# A minibinder against a putative PIN family toxin

The target is a putative PIN family toxin of a toxin-antitoxin system from Bacillales.

Target sequence: MVSKPKVVVDTNVFIDGLIAGKDSSQQIMDLFNNVKITLLFSQDTIGELAYVAKIISRKAIRDIDKRIEFLSLIMYIFYHSKSVNTIDQDNRLEVRCKDPRDDMFLDCAYYGKADYLISDDKKSGLHSVFIDGVTILTSDDFIKLYNE

Starting binder: MSIFEKILAKMEKEKEADPELAAEMKRLAEGLLKDPSGKPYDLSDPEDFKKWRRAVVAAAQKLKDKRDKKLQ

Structure prediction before any mutation:
């Protein structure tokens, strides 16, 4: 594995890792926090994350100061990530997912020159796609590979 | 300690060292909850959702612009 790999995570892996989901997702976010990986976000992927975070905050957090804290943490993680411009690209990626809602993760990985794209949903269509130079893995398989 | 708590602690330490960043992050987070008039966004309304999405992208870009200036 390259030193400090560039990684795109789907929204579910991110949220799961942040709010005490499965162990491999938590380990990925711990690698980010210890500056062992670079997380990549595009305009679309940060937009989806913010949308999901807002929904979670409204449903699960009653205290307005704690809601602001939660949203601030999301923006803080973004502040320490790498931004990928996926708009107005001349060399367009022609590969698409079966579910077009997941195309944003492919685009972020492709234009951001990610080493890895991580998703735990084997039915998403992401695992059926090939992008040269990008390894698409589950969170469990990524952590196994990282520790080899 | 949970990964949420570890990142939160790191964020709070950085905010103490950089009050301008702290104020900006708070302002941007508040702006994701409420529109400029102070009313909560209704994300089930397609026009409110579009406005909110523009606000998210603008907030994200503003944070990156501030970071890029500090790294110059």
């Amino acid at each position: 594995m390259v030193s400090k790999p560039k990684v795109v995570v789907d929204t579910n892996v991110f949220i799961d890792g942040l709010i005490a989901g499965k162990d491999s997702s938590q380990q990925i976010m711990d690698l980010f926090n210890n500056v062992k990986i670079t997380l990549l976000f595009s305009q679309d992927t940060i937009g989806e994350l913010a949308y999901v975070a807002k929904i979670i905050s409204r449903k699960a957090i009653r205290d307005i100061d704690k809601r602001i804290e939660f949203l601030s943490l999301i923006m803080y993680i973004f502040y320490h990530s790498k931004s990928v411009n996926t708009i107005d690209q001349d060399n367009r990626l022609e590969v698409r997912c079966k579910d077009p809602r997941d195309d944003m993760f492919l685009d972020c990985a492709y234009y951001g020159k990610a080493d890895y794209l991580i998703s735990d949903d084997k039915k998403s269509g992401l695992h059926s796609v090939f992008i040269d130079g990008v390894t698409i893995l589950t969170s469990d398989d990524f952590i196994k590979l990282y520790n080899e | 300690m949970s990964i949420f708590e570890k990142i939160l602690a790191k964020m709070e330490k950085e905010k103490e060292a950089d009050p301008e960043l702290a104020a900006e992050m708070k302002r941007l987070a508040e702006g994701l909850l409420k529109d400029p008039s102070g009313k909560p966004y209704d994300l089930s309304d397609p026009e409110d959702f579009k406005k909110w999405r523009r606000a998210v992208v603008a907030a994200a870009q503003k944070l990156k612009d501030k970071r890029d200036k500090k790294l110059q």

All structures and binding effects here are computed rather than measured, and may be mistaken.

## Contacts across the binder's three helices

Step 1. For the M11D, M25N and R53L variant, predicted affinity declines sharply. In the starting binder, Met11 and Met25 lie against the target's Ser72 and Tyr76, and Arg53 forms a salt bridge with its Asp44. The variant cannot be placed reliably, so its contacts are unknown. Polar groups on a greasy surface and the loss of a charge pair are both plausible costs.

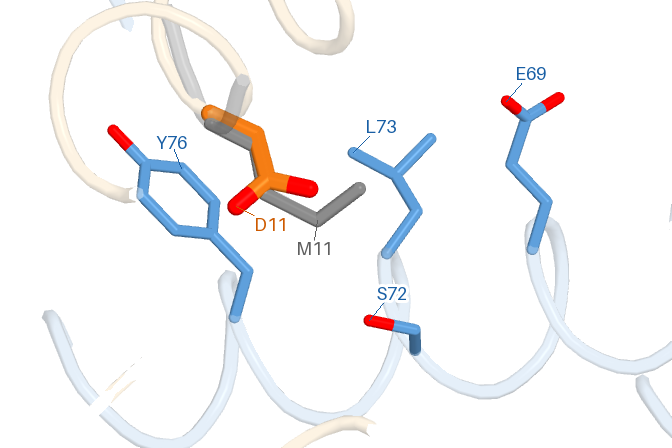
M11D by the target's Glu69, Ser72, Leu73 and Tyr76, with the old side chain gray, the new one orange and target residues blue. These views use one predicted model apiece and draw its polar contacts as dashes; the description keeps to bonds found in a majority of the models.

Step 2. The binder bearing K26T and A29S is predicted to stick less well than the running best, still the starting design. Position 26 in helix 2 gives up only a marginal contact. Ala29 fits against the target's Ile68, Leu71 and Ser72, whereas Ser29 hydrogen-bonds to Ser72, perhaps a poor exchange for nonpolar packing.

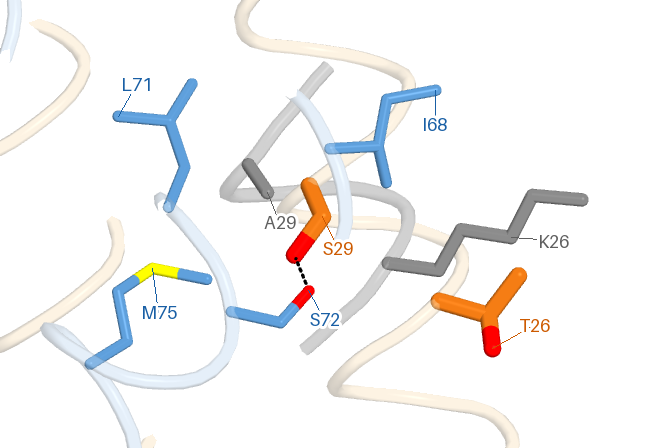
A29S and K26T near the target's Ile68, Leu71, Ser72 and Met75.

Step 3. The F4E and K64R variant shows reduced predicted binding. Phe4 in helix 1 rests on the target's Phe70 and Leu73, a hydrophobic patch that the charged Glu4 only grazes. In helix 3, Arg64 keeps lysine's hydrogen bond to the backbone of the target's Ser81 but leaves Phe78 for Ser83. Either change could be responsible.

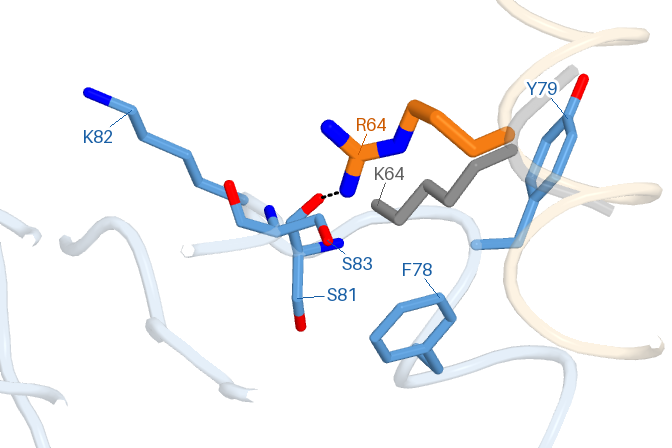
K64R beside the target's Phe78, Ser81 and Ser83.

Step 4. As for V56T, the modelled binder ends up binding about as well as before. Threonine, similar in shape to valine but more polar, loosens helix 3's contact with the target's Ala50. New contacts elsewhere, with the target's Met75 and Ser83, may compensate. Valine stays.

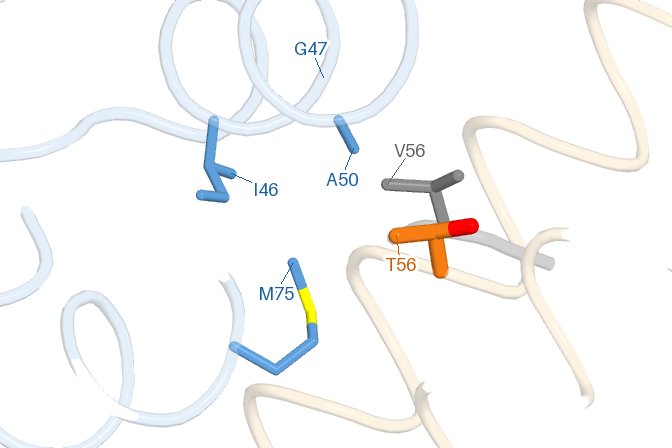
V56T near the target's Ala50 and Met75.

## Helix 3 and its neighbours

Step 5. Given K6R, L21M and A59M, the binder is predicted to bind worse. Arg6 preserves the salt bridge to the target's Asp30, and Met21 lies on its Tyr79 as leucine does. Met59 loses alanine's faint touch on the target's Met75, and the binder's Val56 comes off Ala50. These small shifts reveal no clear cause.

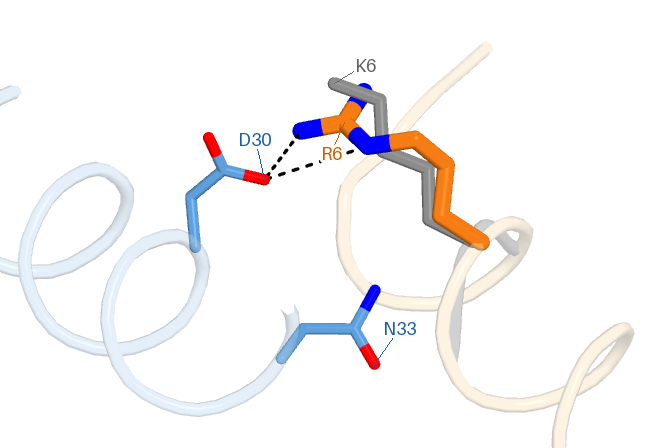
K6R with the target's Asp30 and Asn33.

Step 6. For the F49M and L63M variant, computed affinity declines. Both sites are in helix 3. Met49 still meets the target's Tyr51, though without an aromatic ring. Leu63 spans the target's Met75 and Tyr79, while Met63 holds only Tyr79, suggesting that branched leucine fits this spot better.

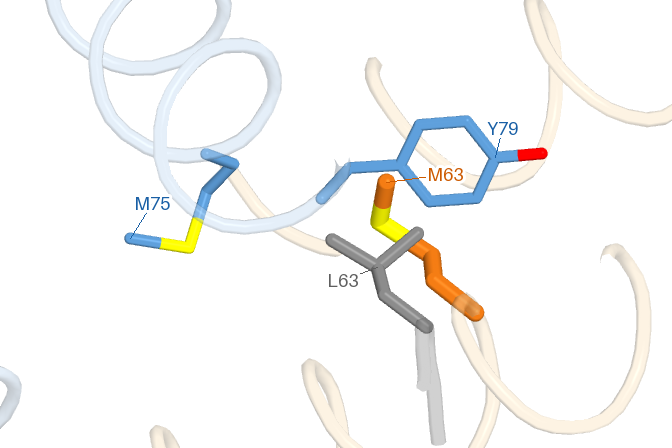
L63M by the target's Met75 and Tyr79.

Step 7. The binder bearing F4Y and A59I is expected to stick less well than the running best. Tyr4 retains the packing on the target's Phe70 and Leu73 and adds a hydrogen bond to Glu69, while the binder's Glu12 is no longer close to that like charge. Ile59, like alanine, only brushes the target's Met75. The contacts do not account for the decline.

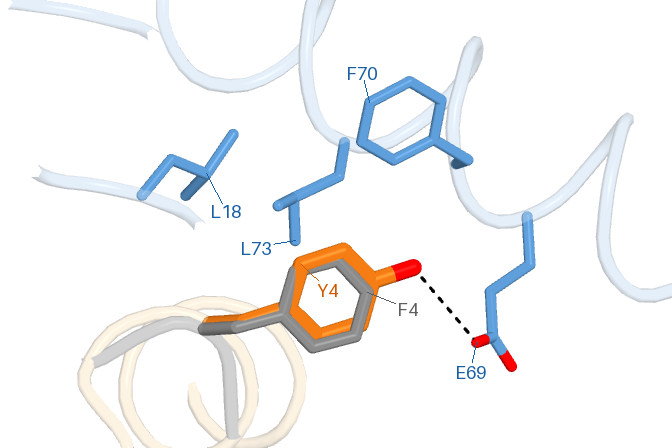
F4Y among the target's Leu18, Glu69, Phe70 and Leu73.

Step 8. The L63Q variant shows reduced binding in the model. Like methionine, glutamine keeps the target's Tyr79 but loses Met75, and the binder's Val56 also slips off Ala50. This lone mutation supports the idea that position 63 needs leucine's shape and nonpolar surface.

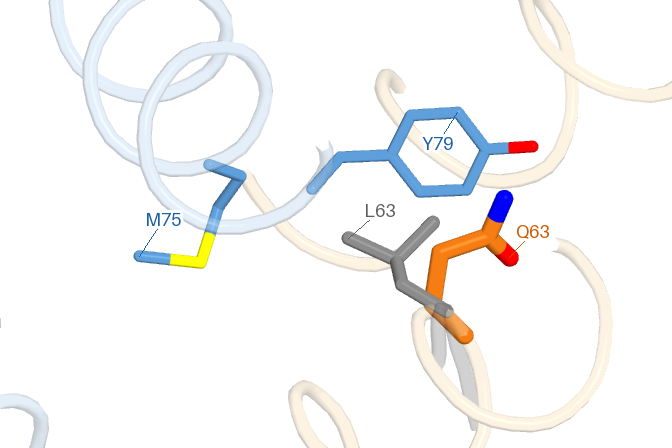
L63Q by the target's Met75 and Tyr79.

Step 9. As for V57T, L63Y and R67Q, the binder ends up with far weaker predicted binding. Position 57 remains at the fringe of the target's Gln43. Tyr63 also fails to hold the target's Met75, and Gln67 loses both arginine's packing on Tyr79 and its hydrogen bond to that residue's backbone. Together these losses probably loosen the end of helix 3.

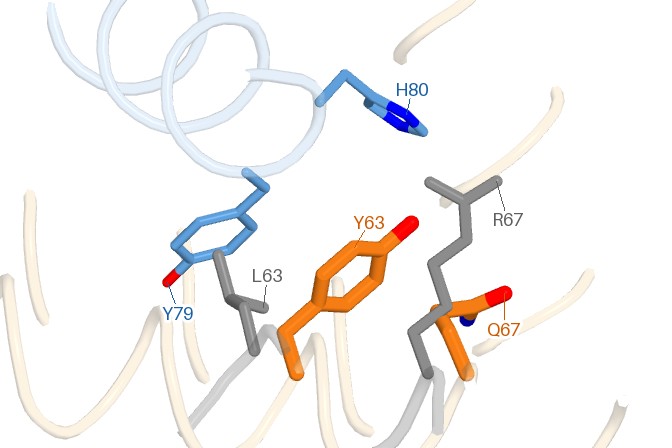
L63Y and R67Q near the target's Tyr79 and His80, with the old binder laid onto the new pose.

Step 10. Given L33W, L43A and R67E, the binder is expected to bind worse. Trp33 in helix 2 extends beyond leucine's partner, the target's Leu71, to residues including Lys54, Arg58 and Ile64. The binder's Glu67 packs on and hydrogen-bonds to the target's Tyr79. However, Ala43 in the loop is too short to cover the target's Tyr51 and Lys54, and the binder's Phe49 leaves Tyr51 too, which may outweigh the gains.

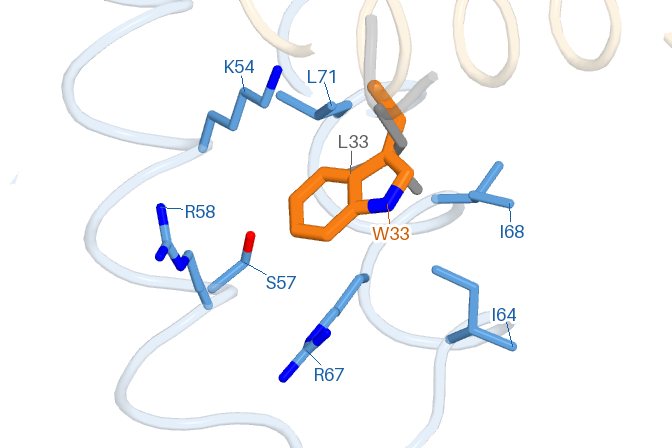
L33W among target residues including Lys54, Arg58, Ile64 and Leu71.

## The Tyr79 patch and helix 1

Step 11. For the K66Y variant, predicted affinity improves. Lys66 in helix 3 has no lasting partner, whereas Tyr66 lays its ring against the target's Tyr79. The added aromatic contact appears to outweigh the binder's Lys64 losing its packing on the target's Phe78. This becomes the running best.

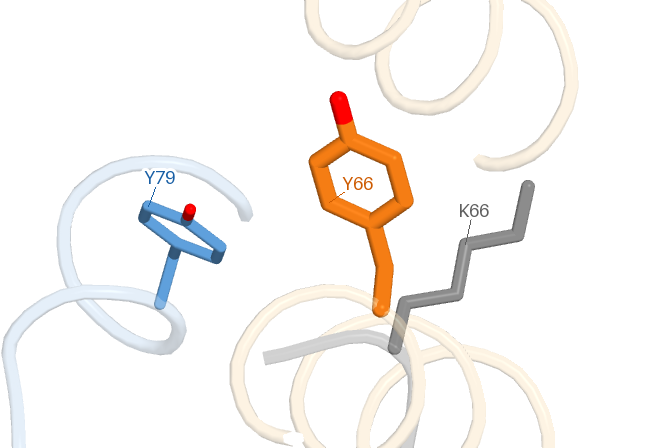
K66Y beside the target's Tyr79.

Step 12. The binder bearing K10E and L21Y is predicted to stick far less well than the running best. Lys10 donates a hydrogen bond to the backbone of the target's Asn33, which glutamate cannot do. The bulkier Tyr21 loses leucine's seat on the target's Tyr79 and merely skims Tyr76. Either loss could matter.

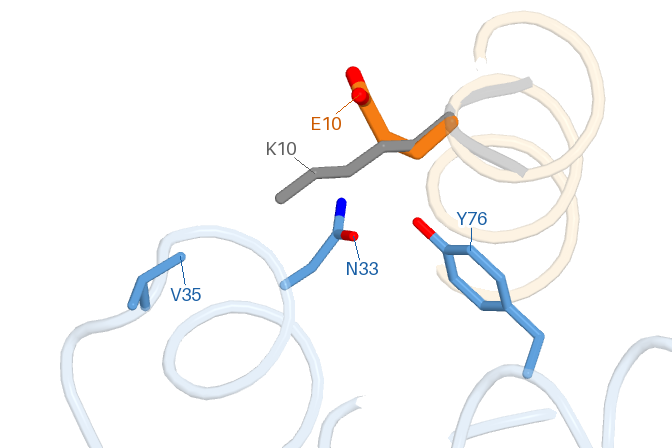
K10E near the target's Asn33, Val35 and Tyr76.

Step 13. The E12K and M25L variant shows improved predicted binding. In helix 1, Lys12 turns a repulsion from the target's Glu69 into a salt bridge. In helix 2, Leu25 keeps the target's Tyr76 and trades Ser72 for the more hydrophobic Met75. The binder's Ile3 and Ala29 also gain packing. Both mutations make chemical sense, though their shares cannot be separated, and both join the running best.

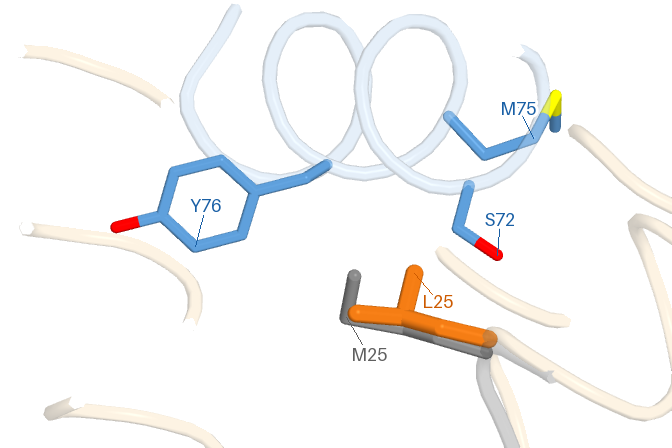
M25L by the target's Ser72, Met75 and Tyr76.

Step 14. As for K13A, Y66K and K70A, the modelled binder ends up binding far worse. Position 13 has no stable contact either way, and Ala70 drops a glancing one with the target's Tyr79. Restoring Lys66 removes the ring from Tyr79. That fits step 11, although the alanines may add to the cost.

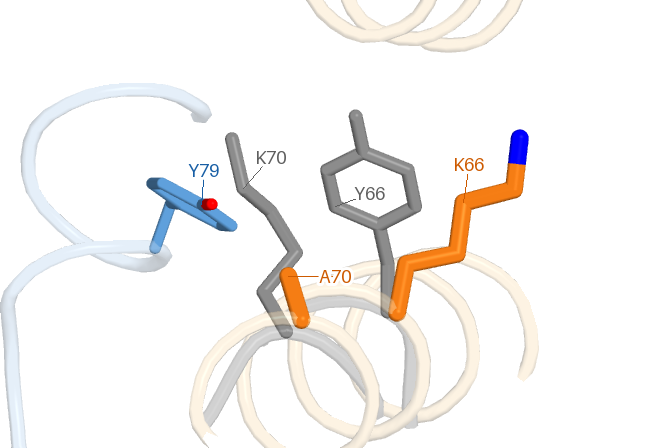
Y66K and K70A near the target's Tyr79.

## Helix 2, the loop and helix 3

Step 15. Given E30L, the binder is predicted to bind no differently. Glutamate and leucine at this helix 2 position both lean on the target's Ile68, so the contact seems indifferent to charge. Glutamate stays.

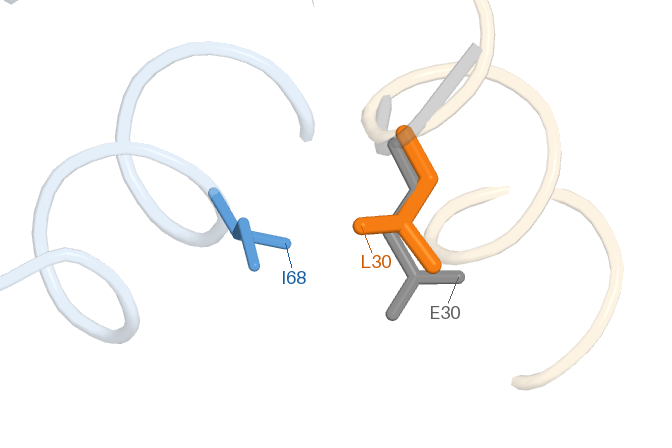
E30L beside the target's Ile68.

Step 16. For the L33I, L43N and L63A variant, computed affinity declines steeply. Ile33 keeps the target's Leu71, and Asn43 keeps Tyr51 while swapping packing on Lys54 for a hydrogen bond. The small Ala63 retains the target's Phe78 but loses Met75 and Tyr79. Earlier results at position 63 make it the leading suspect.

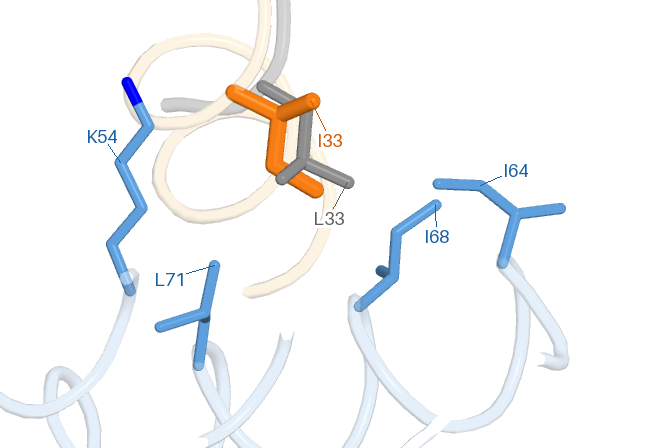
L33I among the target's Lys54, Ile64, Ile68 and Leu71.

Step 17. The binder bearing F49Y is expected to stick about as well as the running best. Either ring lies on the target's Tyr51, and the added hydroxyl finds no evident partner. Phenylalanine is kept at this step.

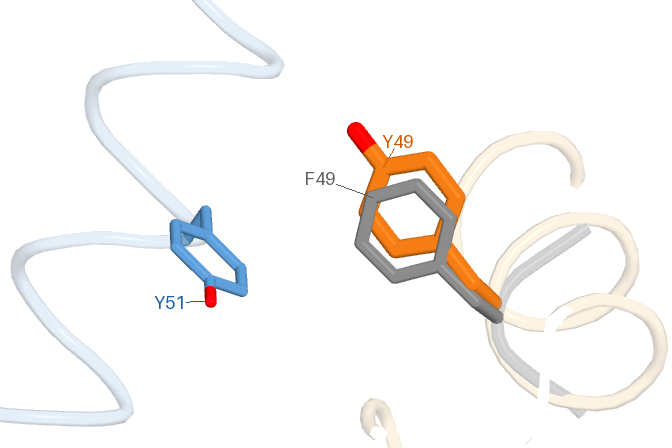
F49Y beside the target's Tyr51.

Step 18. The L33I, F49Y and A59G variant shows improved predicted binding. Ile33 now reaches the target's Ile64 as well as Leu71, and Tyr49 stays on Tyr51. Gly59 has no side chain to touch the target's Met75, which the binder's Leu28 now contacts. Since F49Y alone is predicted to be neutral, the gain may come from the other mutations or the combination. All three enter the running best.

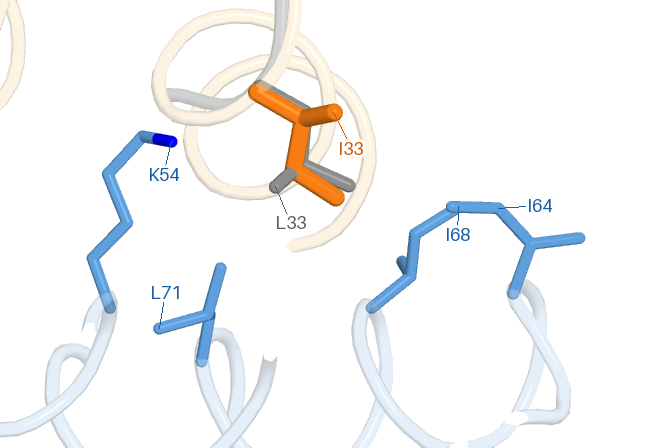
L33I with the target's Lys54, Ile64, Ile68 and Leu71.

Step 19. As for R67I, the binder ends up with much weaker predicted binding. Isoleucine still touches the target's Tyr79, as arginine does, but the binder's Tyr66 loses that ring, Leu63 loses the target's Met75, and Ile33 loses its Ile64. The shorter, branched side chain may unsettle how helix 3 sits. Arginine stays.

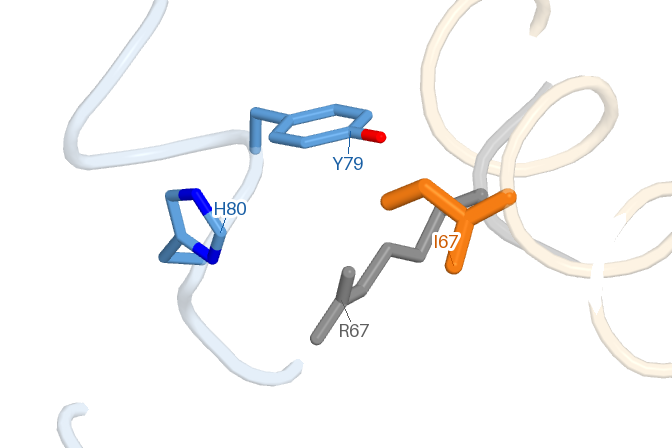
R67I near the target's Tyr79 and His80.

## The resulting interface

The best design overall comes from step 18 and carries E12K, M25L, L33I, F49Y, A59G and K66Y. It is predicted to bind far better than the start, with a confidently modelled interface.

Final binder: MSIFEKILAKMKKEKEADPELAAELKRLAEGLIKDPSGKPYDLSDPEDYKKWRRAVVAGAQKLKDYRDKKLQ

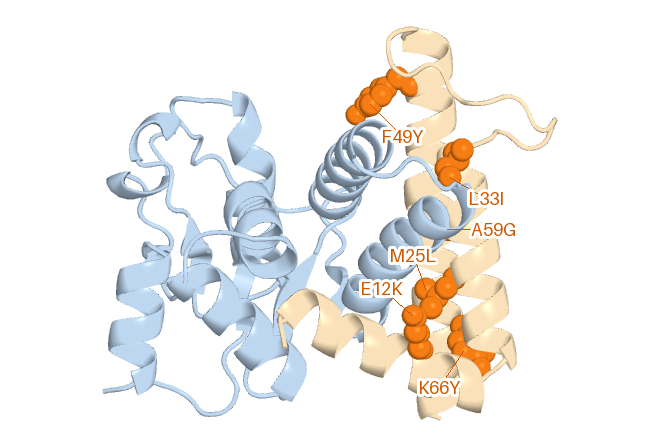
The final complex, with the target pale blue, the binder pale orange and side chains that differ from the start as orange spheres.

## What the target wants

The predictions favor nonpolar coverage of the target helix that runs from Ile64 to His80. The binder's Phe4, Ile7, Leu8 and Met11 surround the target's Leu73, Leu25 covers Met75 and Tyr76, and small Ala29 and branched Ile33 meet Leu71. The clearest evidence concerns the target's Tyr79, where single mutations favor leucine at binder position 63, tyrosine at 66 and arginine at 67, with Leu21 alongside. The binder's Leu43, Trp52 and an aromatic residue at 49 cover the target's Tyr51.

Around this packing, the favored design sets Lys6, Lys12 and Arg53 against the target's Asp30, Glu69 and Asp44, and Lys10 against the backbone of Asn33. Binder positions 30, 49 and 56 tolerate the swaps tried alone.

The predictions argue against replacing Leu63 or Arg67. More tentatively, since those mutations come in groups, they argue against polar residues at binder positions 4, 11, 25 and 29, a smaller residue at 43 and a larger one at 59. An extra hydrogen bond does not by itself signal better predicted binding, especially where it replaces hydrophobic packing.